# Changing a nanobody against MobB

The target is molybdopterin-guanine dinucleotide biosynthesis protein MobB from Secundilactobacillus.

Target sequence: MATSFQIIGFKKSGKTAVTEEVTQILTQRGFNVSVFKHDRHRATMDKAGTDTDRFTNAGAENVILQSDSGLFLHRTASSPLDLTQIIQWLGREADLVLVEGYKMASFKKLVLLRPSDHRSDFMTVSNIVRFASLQDHPEADLVGQTAIVDWLINTLTKGENDD

Starting nanobody, numbered sequentially rather than by an antibody scheme: QVQLVESGGGLVQAGGSLRLSCAASRRISDDDKMAWFRQAPGKEREFVAKIRWGSGYTTYGDSVKGRFTISRDKGKNTVYLQMDSLKPEDTAVYYCAAFIYRTDGGISYIETYWGQGTQVTVSS

The predicted pose of the binder on its target:
Amino acid sequence: MATSFQIIGFKKSGKTAVTEEVTQILTQRGFNVSVFKHDRHRATMDKAGTDTDRFTNAGAENVILQSDSGLFLHRTASSPLDLTQIIQWLGREADLVLVEGYKMASFKKLVLLRPSDHRSDFMTVSNIVRFASLQDHPEADLVGQTAIVDWLINTLTKGENDD
Amino acid sequence: QVQLVESGGGLVQAGGSLRLSCAASRRISDDDKMAWFRQAPGKEREFVAKIRWGSGYTTYGDSVKGRFTISRDKGKNTVYLQMDSLKPEDTAVYYCAAFIYRTDGGISYIETYWGQGTQVTVSS
């Protein structure tokens, strides 16, 4: 089973920067890290005019490209996938799964506050372990990207390697 | 606390084979993983292979795919690394690691234990 942890916050709270740095450090330490990103906004998933984009526009609900450089999956089917099943599938290889966003999910999570945000903005959100901010914030338990990343690393991993 | 004891290192000619073993002092749970890393002089520690204890699912570093095989014997609490078609660039200290999943305060985390390492030298 992979260890799973969420990093949430509003747009421009620093979720991507924090998730990226934690991923880099864990990967350098030899962990296989998977990242699941949830975005409620309509995102551009593919580049216009590519073969994969053309297949999607032709009506394919799932398009997979396997190449020497990796795998790309674009799913436009209306039926939702169960996040638990996706995480279980990732957990076959992954040591850790970082979940960026998806605030209504029930994983343990850290909340990133922008200067204008308050803890009360998240009162319906479950399993919050810490509130943090990239900037000074009176409601944050952790302030600054270095402190946040160090806390995440120390929370998700422990080992004799530190000697 | 888990102690890991590697064995099976040594000197071998290019093209040869070696089998490393690593015995864990405590039972490894089905959700835990065991792994091999290596470190050559002047280089950073490199991932070699990893196995999920329960399922036996394996992953390999790109530089060793097709030549190295990780396996485990759950009854002996031991992980193995079969190294075939050895090259001079495989020369390194090989470390056994255990990735032990724990929970503290409702948060799951990984605790990593390391062996002392065993030297593998591949001569041309």

None of these binders has been made or tested, so every structure and outcome is a computed prediction.

Round 1. Problem: The binder's Y109, in CDR3, lies against the target's L156 and K158. Were the binder to carry Y109H, how would it fare relative to the starting design? Solution: Likely worse, so the starting sequence remains the working design. Histidine keeps the same neighbors, and the contacts alone do not explain the decline. Its smaller, more polar ring may cover their hydrocarbon portions less well.

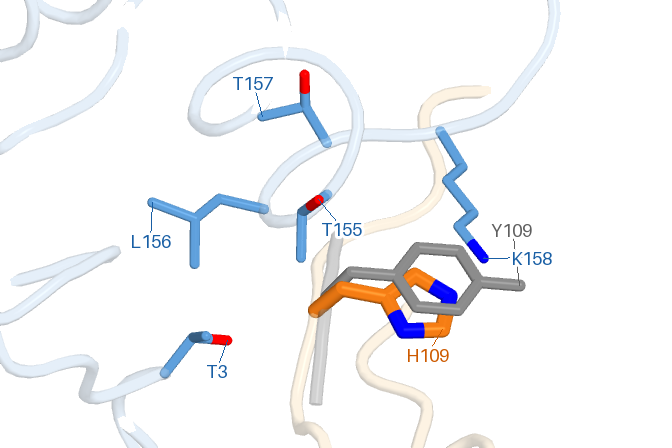
Y109H beside the target's L156 and K158, with the old side chain gray, the new one orange and target residues blue. In every panel, a dashed line is a polar contact in that particular model; only those that persist from model to model count as bonds in the text.

Round 2. Problem: The binder's Y57, in CDR2, rests against the target's E93 and hydrogen-bonds to it. Is the Y57F variant predicted to bind more strongly? Solution: No, it appears comparable, and the change is not kept. Phenylalanine lacks the hydroxyl and has no lasting contact with the target, which suggests that the tyrosine's interaction contributes little.

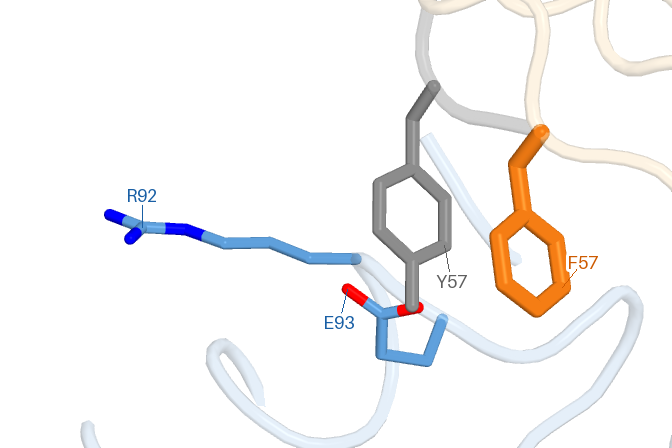
Y57F with the target's R92 and E93.

Round 3. Problem: The binder's D31, in CDR1, grazes the target's M1, and its S108, in CDR3, sits against the target's T3. Would it bind better or worse after D31I+S108Y? Solution: Far worse, by prediction, and both changes are dropped. The variant cannot be placed reliably on the target. A tyrosine may be too bulky beside T3, though the loss of the aspartate could also be responsible.

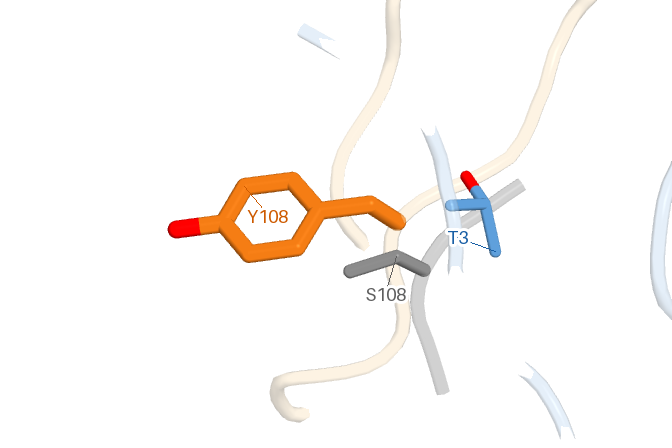
S108Y with the target's T3.

Round 4. Problem: In CDR3, the binder's Y101 touches the target's A2 and T3 and hydrogen-bonds to the backbone of D95. The binder's D104 forms a salt bridge with the target's K158. Is the predicted effect of Y101D+D104Y on affinity enhancing, neutral or detrimental? Solution: Strongly detrimental, so neither is kept. No dependable binding arrangement emerges. An aspartate near the target's D95 could be repelled, but the pair also removes a salt bridge, and the effects cannot be separated.

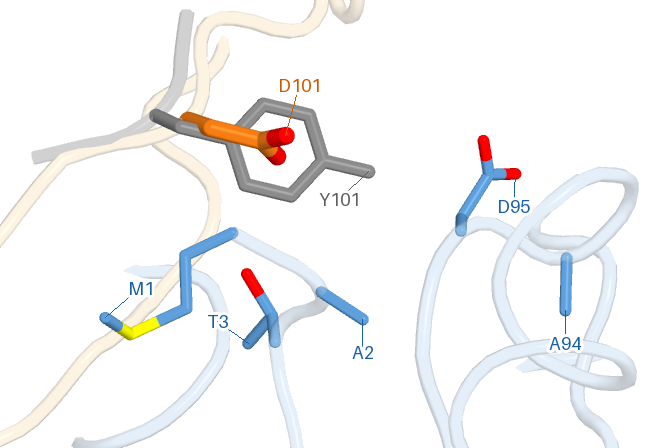
Y101D with the target's A2, T3, A94 and D95.

Round 5. Problem: The binder's I107, in CDR3, nestles among the target's F5, K108, V129 and T155. How would a binder carrying I107Y fare against the working design? Solution: Likely far worse, and isoleucine stays. The variant's position on the target becomes uncertain. This largely nonpolar patch probably fits a compact branched side chain and lacks room for a long ring tipped with a hydroxyl.

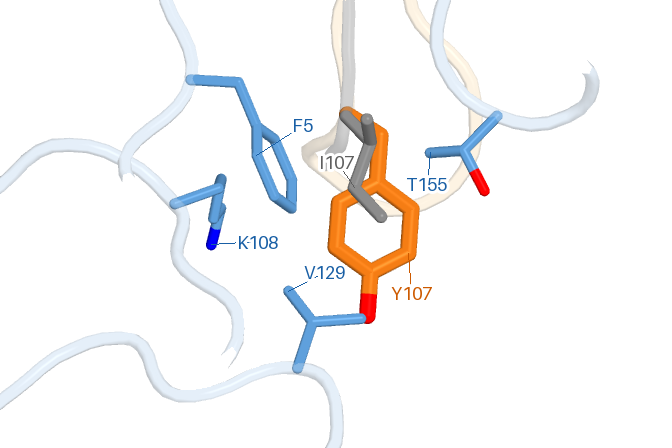
I107Y with the target's F5, K108, V129 and T155.

Round 6. Problem: The binder's D104 pairs with the charge of the target's K158, while the binder's T112, also in CDR3, hydrogen-bonds to that lysine backbone to backbone. Is D104N+T112I predicted to bind more strongly? Solution: No, it appears comparable, and the pair is set aside. N104 gives up the salt bridge, and the binder's W114 leaves the target's N161. I112 keeps the backbone bond and reaches the target's F31. Either the salt bridge matters little or the new nonpolar contact offsets its loss.

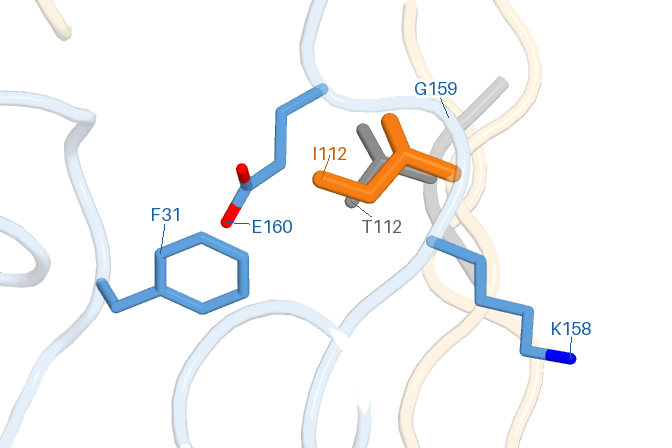
T112I with the target's F31, K158, G159 and E160.

Round 7. Problem: The binder's I110, in CDR3, presses against the target's F31, D95 and L96, and its backbone hydrogen-bonds to those of L156 and K158. Would binding be better or worse after I110T? Solution: Much worse, the prediction indicates, so the change is discarded. No reliable complex is found. Threonine is also branched but is smaller and polar, so it probably fills the space by F31 and L96 poorly, which may unsettle the backbone pairing too.

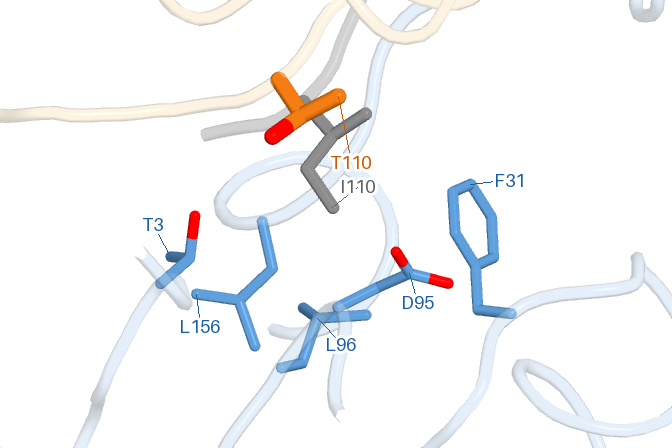
I110T overlaid on the working design's pose, with the target's F31, D95, L96 and L156.

Round 8. Problem: In the binder's CDR3, F99 touches the target's F31 and D95, I110 lies against those and L96, and E111 rests along the target's K158. Classify the predicted effect of F99N+I110R+E111D: enhancing, neutral or detrimental? Solution: Severely detrimental, and none is kept. The variant has no well-defined placement. Given round 7, a charge in the nonpolar site at 110 is a plausible cause, although the other changes may contribute.

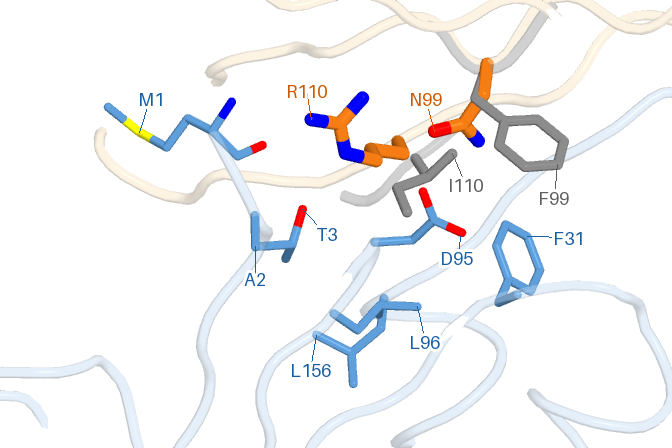
I110R and F99N overlaid on the working design's pose, with the target's F31, D95 and L96.

Round 9. Problem: The binder's F99 lies against the target's F31 and D95, and its S108 against the target's T3. Were it to carry F99R+S108P, how would it fare? Solution: Likely better, and this becomes the working design. R99 still touches the target's F31, while adding a hydrogen bond to the backbone of R29 and a salt bridge with E160. P108 stays against the target's T3. Elsewhere, the binder's T112 gains a hydrogen bond to the target's E160, and its W114 and R52 bond to the backbones of G159 and E93, respectively. The binder's K33 and Y57 lose hydrogen bonds, and its F37 leaves the target's G30. Arginine seems to suit a site with both nonpolar and acidic features, and proline may stiffen the loop, but their shares of the gain are unknown.

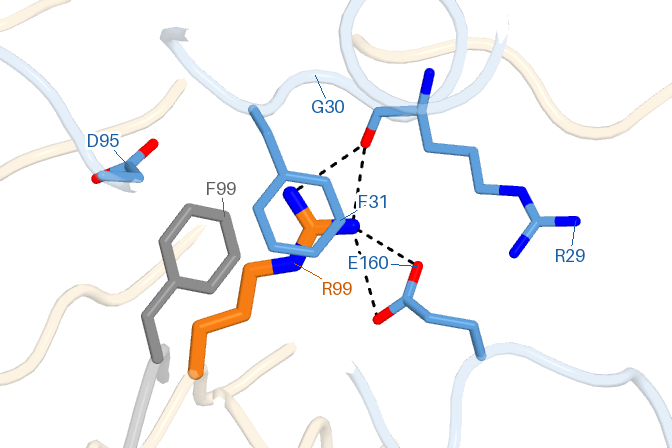
F99R with the target's R29, G30, F31, D95 and E160.

Round 10. Problem: The binder's T59, in CDR2, only brushes the target's N32. Is T59G predicted to bind more strongly? Solution: No, it appears comparable, so threonine stays. Glycine has no side chain to reach the target, and the binder's K50 loses its salt bridge with the target's D95. Neither contact seems decisive in this design.

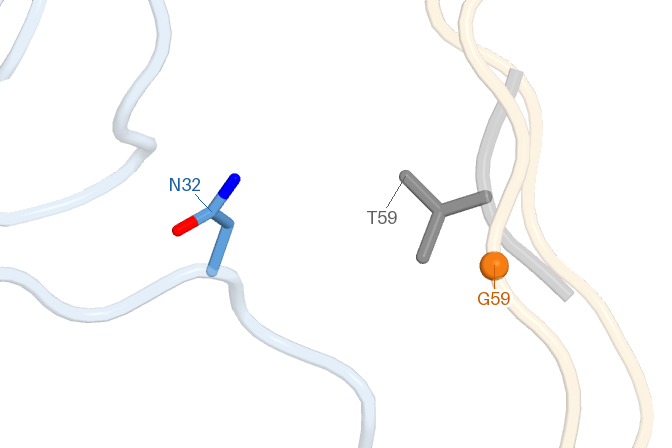
T59G with the target's N32.

Round 11. Problem: In the working design, the binder's Y101 now touches just the target's M1. Would binding be better or worse after Y101R? Solution: Better, by prediction, and the change is carried forward. R101 lies along the target's M1 and T3 and hydrogen-bonds to the backbones of A94 and D95, although the binder's K50 loses its salt bridge with D95. A long, positive hydrogen-bond donor probably suits these backbone carbonyls and their acidic surroundings. That would also fit the poor result with aspartate here in round 4.

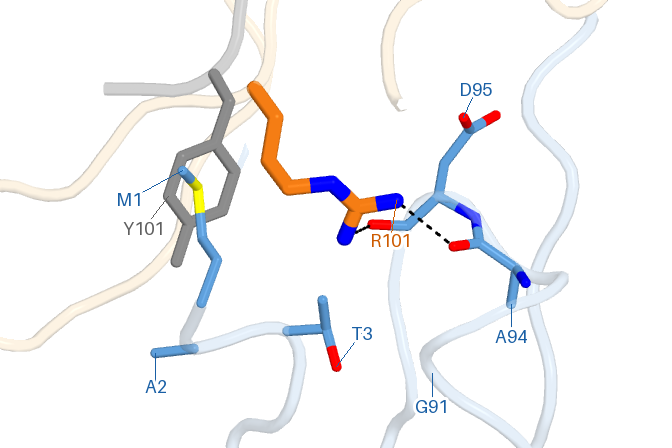
Y101R with the target's M1, T3, A94 and D95.

Round 12. Problem: The binder's Y57 now makes no persistent contact, while its Y109 still lies against the target's L156 and K158. Is Y57R+Y109R expected to be enhancing, neutral or detrimental? Solution: Neutral, by prediction, and the pair is not adopted. R57 finds no stable partner, and R109 spans the target's L156, T157 and K158. The binder's G105 gains a backbone hydrogen bond to the target's K108, and its P108 reaches the target's L156. Arginine's long chain may supply coverage that histidine could not, though it is not tested alone.

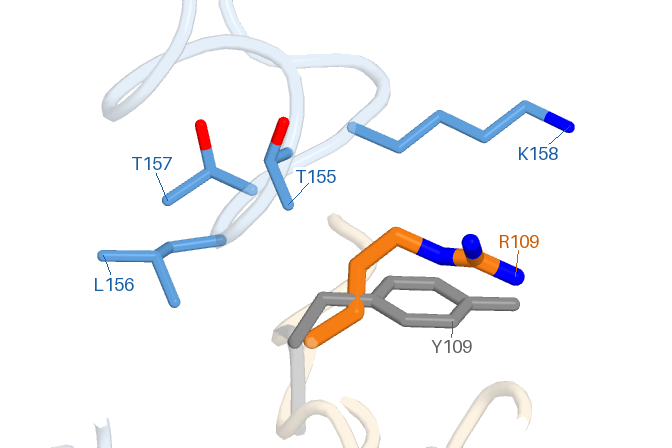
Y109R with the target's L156, T157 and K158.

Round 13. Problem: The binder's I28, in CDR1, and Y57 have no regular target contacts. Its K33, also in CDR1, lies against the target's D95 and forms a salt bridge with it. How would I28D+K33S+Y57R fare? Solution: Likely better, and all three enter the working design. D28 stays out of contact, S33 merely grazes the target's D95, and R57 hydrogen-bonds to the backbone of the target's E93. The binder's K50 and R52 now form salt bridges with D95, and its T59 hydrogen-bonds to the target's N32. Shortening residue 33 may let other positive side chains reach D95, but no change can be credited individually.

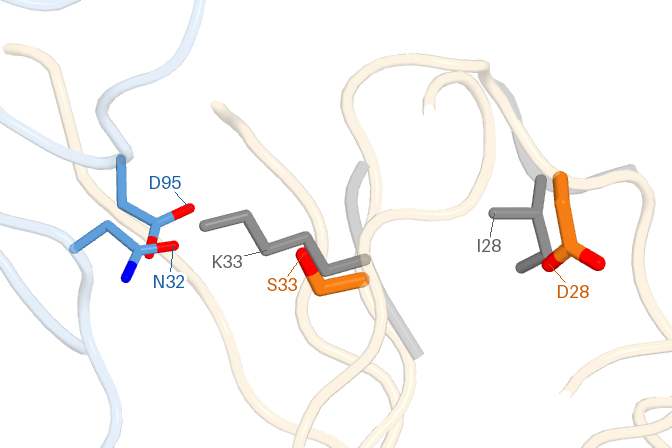
K33S and I28D, with the target's N32 and D95.

Round 14. Problem: The binder's K50, in CDR2, forms a salt bridge with the target's D95 and hydrogen-bonds to N32 and the backbone of G30. In CDR3, the binder's G105 bonds through its backbone to the target's K108, and its T112 bonds to the target's E160 and the backbone of K158. Is K50D+G105A+T112I predicted to bind more strongly? Solution: No, it appears to bind far more weakly and is dropped. D50 loses the lysine's contacts, and A105 only skims the target's K108. I112 keeps its backbone bond and touches the target's F31 and E160, but no longer hydrogen-bonds to E160. The binder's R99 also loses its salt bridge there. Reversing the charge near D95 is a likely contributor, though the changes are not separated.

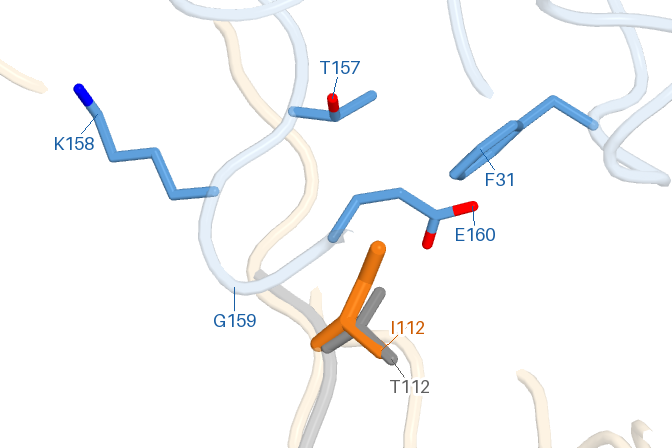
T112I with the target's F31, K158 and E160.

Round 15. Problem: The binder's R57 hydrogen-bonds to the backbone of the target's E93. Would binding be better or worse after R57K? Solution: Neither, it should be similar, and arginine stays. Lysine makes only glancing contact with the target's N32 and E93. As in round 2, a hydrogen bond from this position appears dispensable.

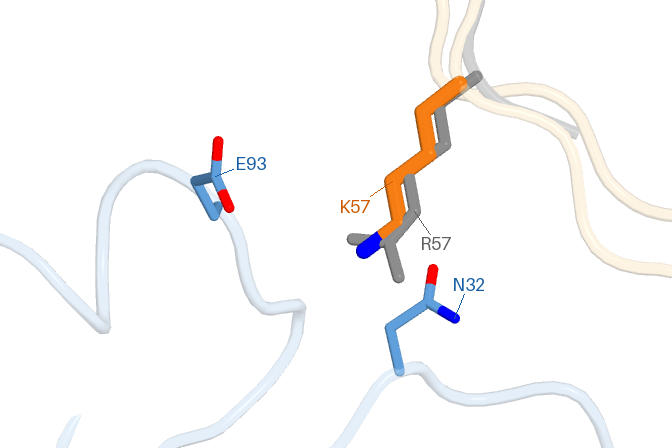
R57K with the target's N32 and E93.

Round 16. Problem: The binder's E111 rests along the target's K158. Classify the predicted effect of E111W on affinity: enhancing, neutral or detrimental? Solution: Strongly detrimental, so glutamate stays. The variant cannot be positioned with any certainty. Residue 111 lies between the binder residues that pair with the target's backbone, and a large ring may disturb that pairing. Losing a negative charge beside the lysine could also matter.

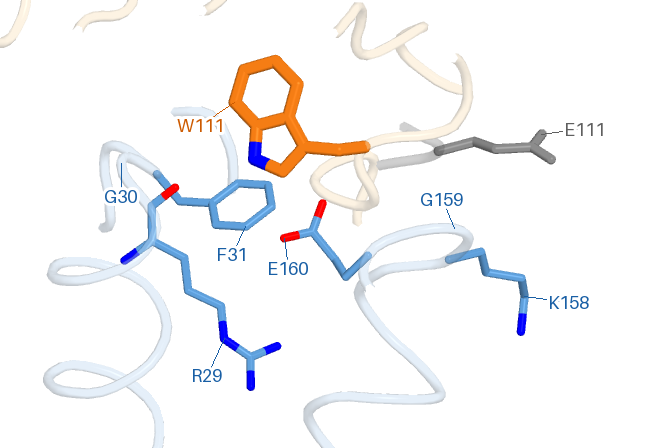
E111W overlaid on the working design's pose, with the target's F31, K158 and E160.

Round 17. Problem: The binder's T112 hydrogen-bonds to the target's E160 and pairs with the backbone of K158. How would a binder carrying T112V fare? Solution: Likely worse, and threonine is retained. Valine keeps the backbone bond but only touches E160, and a new bond from the binder's R99 to the backbone of the target's G30 does not compensate. Since valine has nearly the same shape, the missing hydroxyl is the probable cause. Isoleucine may have been tolerated in round 6 because the bond to E160 had not yet formed.

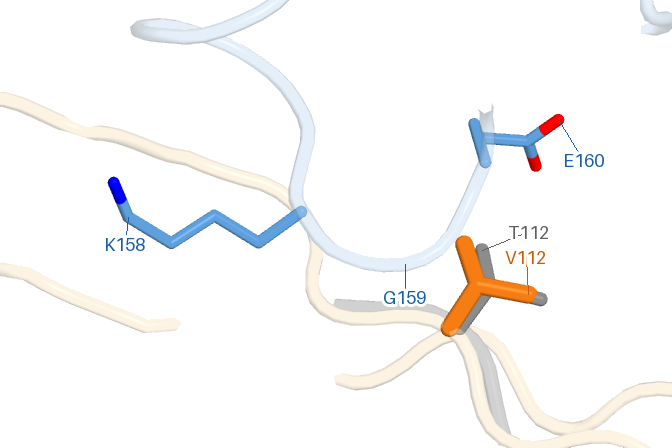
T112V with the target's K158, G159 and E160.

Round 18. Problem: The binder's R52, in CDR2, lies against the target's E93, hydrogen-bonds to its backbone and forms a salt bridge with D95. Is R52N predicted to bind more strongly? Solution: No, it appears comparable and is not kept. N52 falls out of contact. The binder's R101 shifts away from the target's A94 toward M1 and A2, its D31 bonds to the backbone of M1, and its G105 loses the bond to the target's K108. The new contacts may offset the losses, or R52 may be redundant with K50 near D95.

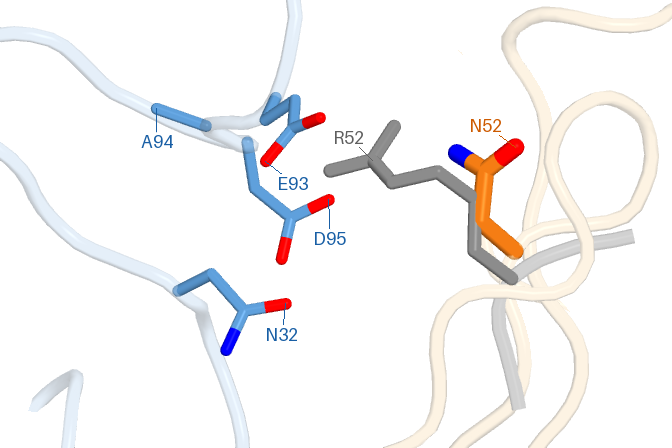
R52N with the target's E93, A94 and D95.

The best design overall comes from round 13. It carries I28D+K33S+Y57R+F99R+Y101R+S108P and is predicted to bind far better than the starting nanobody, with a well-defined interface.

Final sequence: QVQLVESGGGLVQAGGSLRLSCAASRRDSDDDSMAWFRQAPGKEREFVAKIRWGSGRTTYGDSVKGRFTISRDKGKNTVYLQMDSLKPEDTAVYYCAARIRRTDGGIPYIETYWGQGTQVTVSS

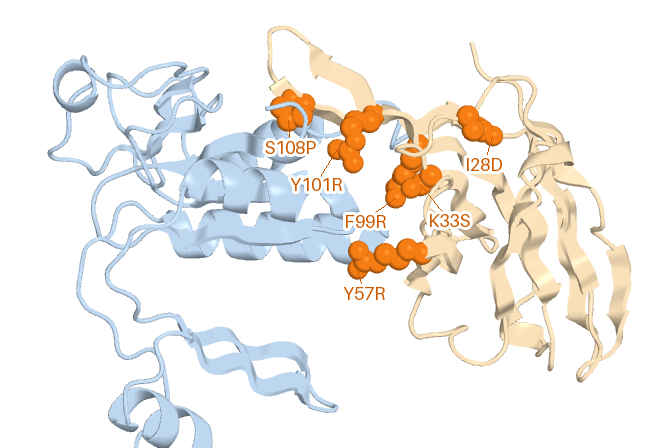
The final complex, with the target pale blue, the binder pale orange and side chains that differ from the start as orange spheres.

The predictions favor an interface built on CDR3. The binder's 107 needs a compact nonpolar side chain against the target's F5 and V129, and its 110 needs a nonpolar one against F31 and L96, with isoleucine preferred over the alternatives tried. The backbones of binder residues 110 and 112 pair with the target's L156 to K158 stretch. Around them, the predictions favor a large side chain such as tyrosine at 109, glutamate at 111 and a threonine hydroxyl at 112 for the target's E160.

Positive hydrogen-bond donors are favored around this core. Arginine at binder position 101, facing the target's A94 and D95, has the clearest support. The case for the binder's R99 near E160, its K50 near D95 and its P108 rests on combined changes. Binder positions 52, 57 and 59 appear more forgiving. The predictions argue against aromatic bulk at 107 or 111, a polar side chain at 110 and histidine at 109 and, less certainly, against bulk at 108 or a negative charge at 50 or 101.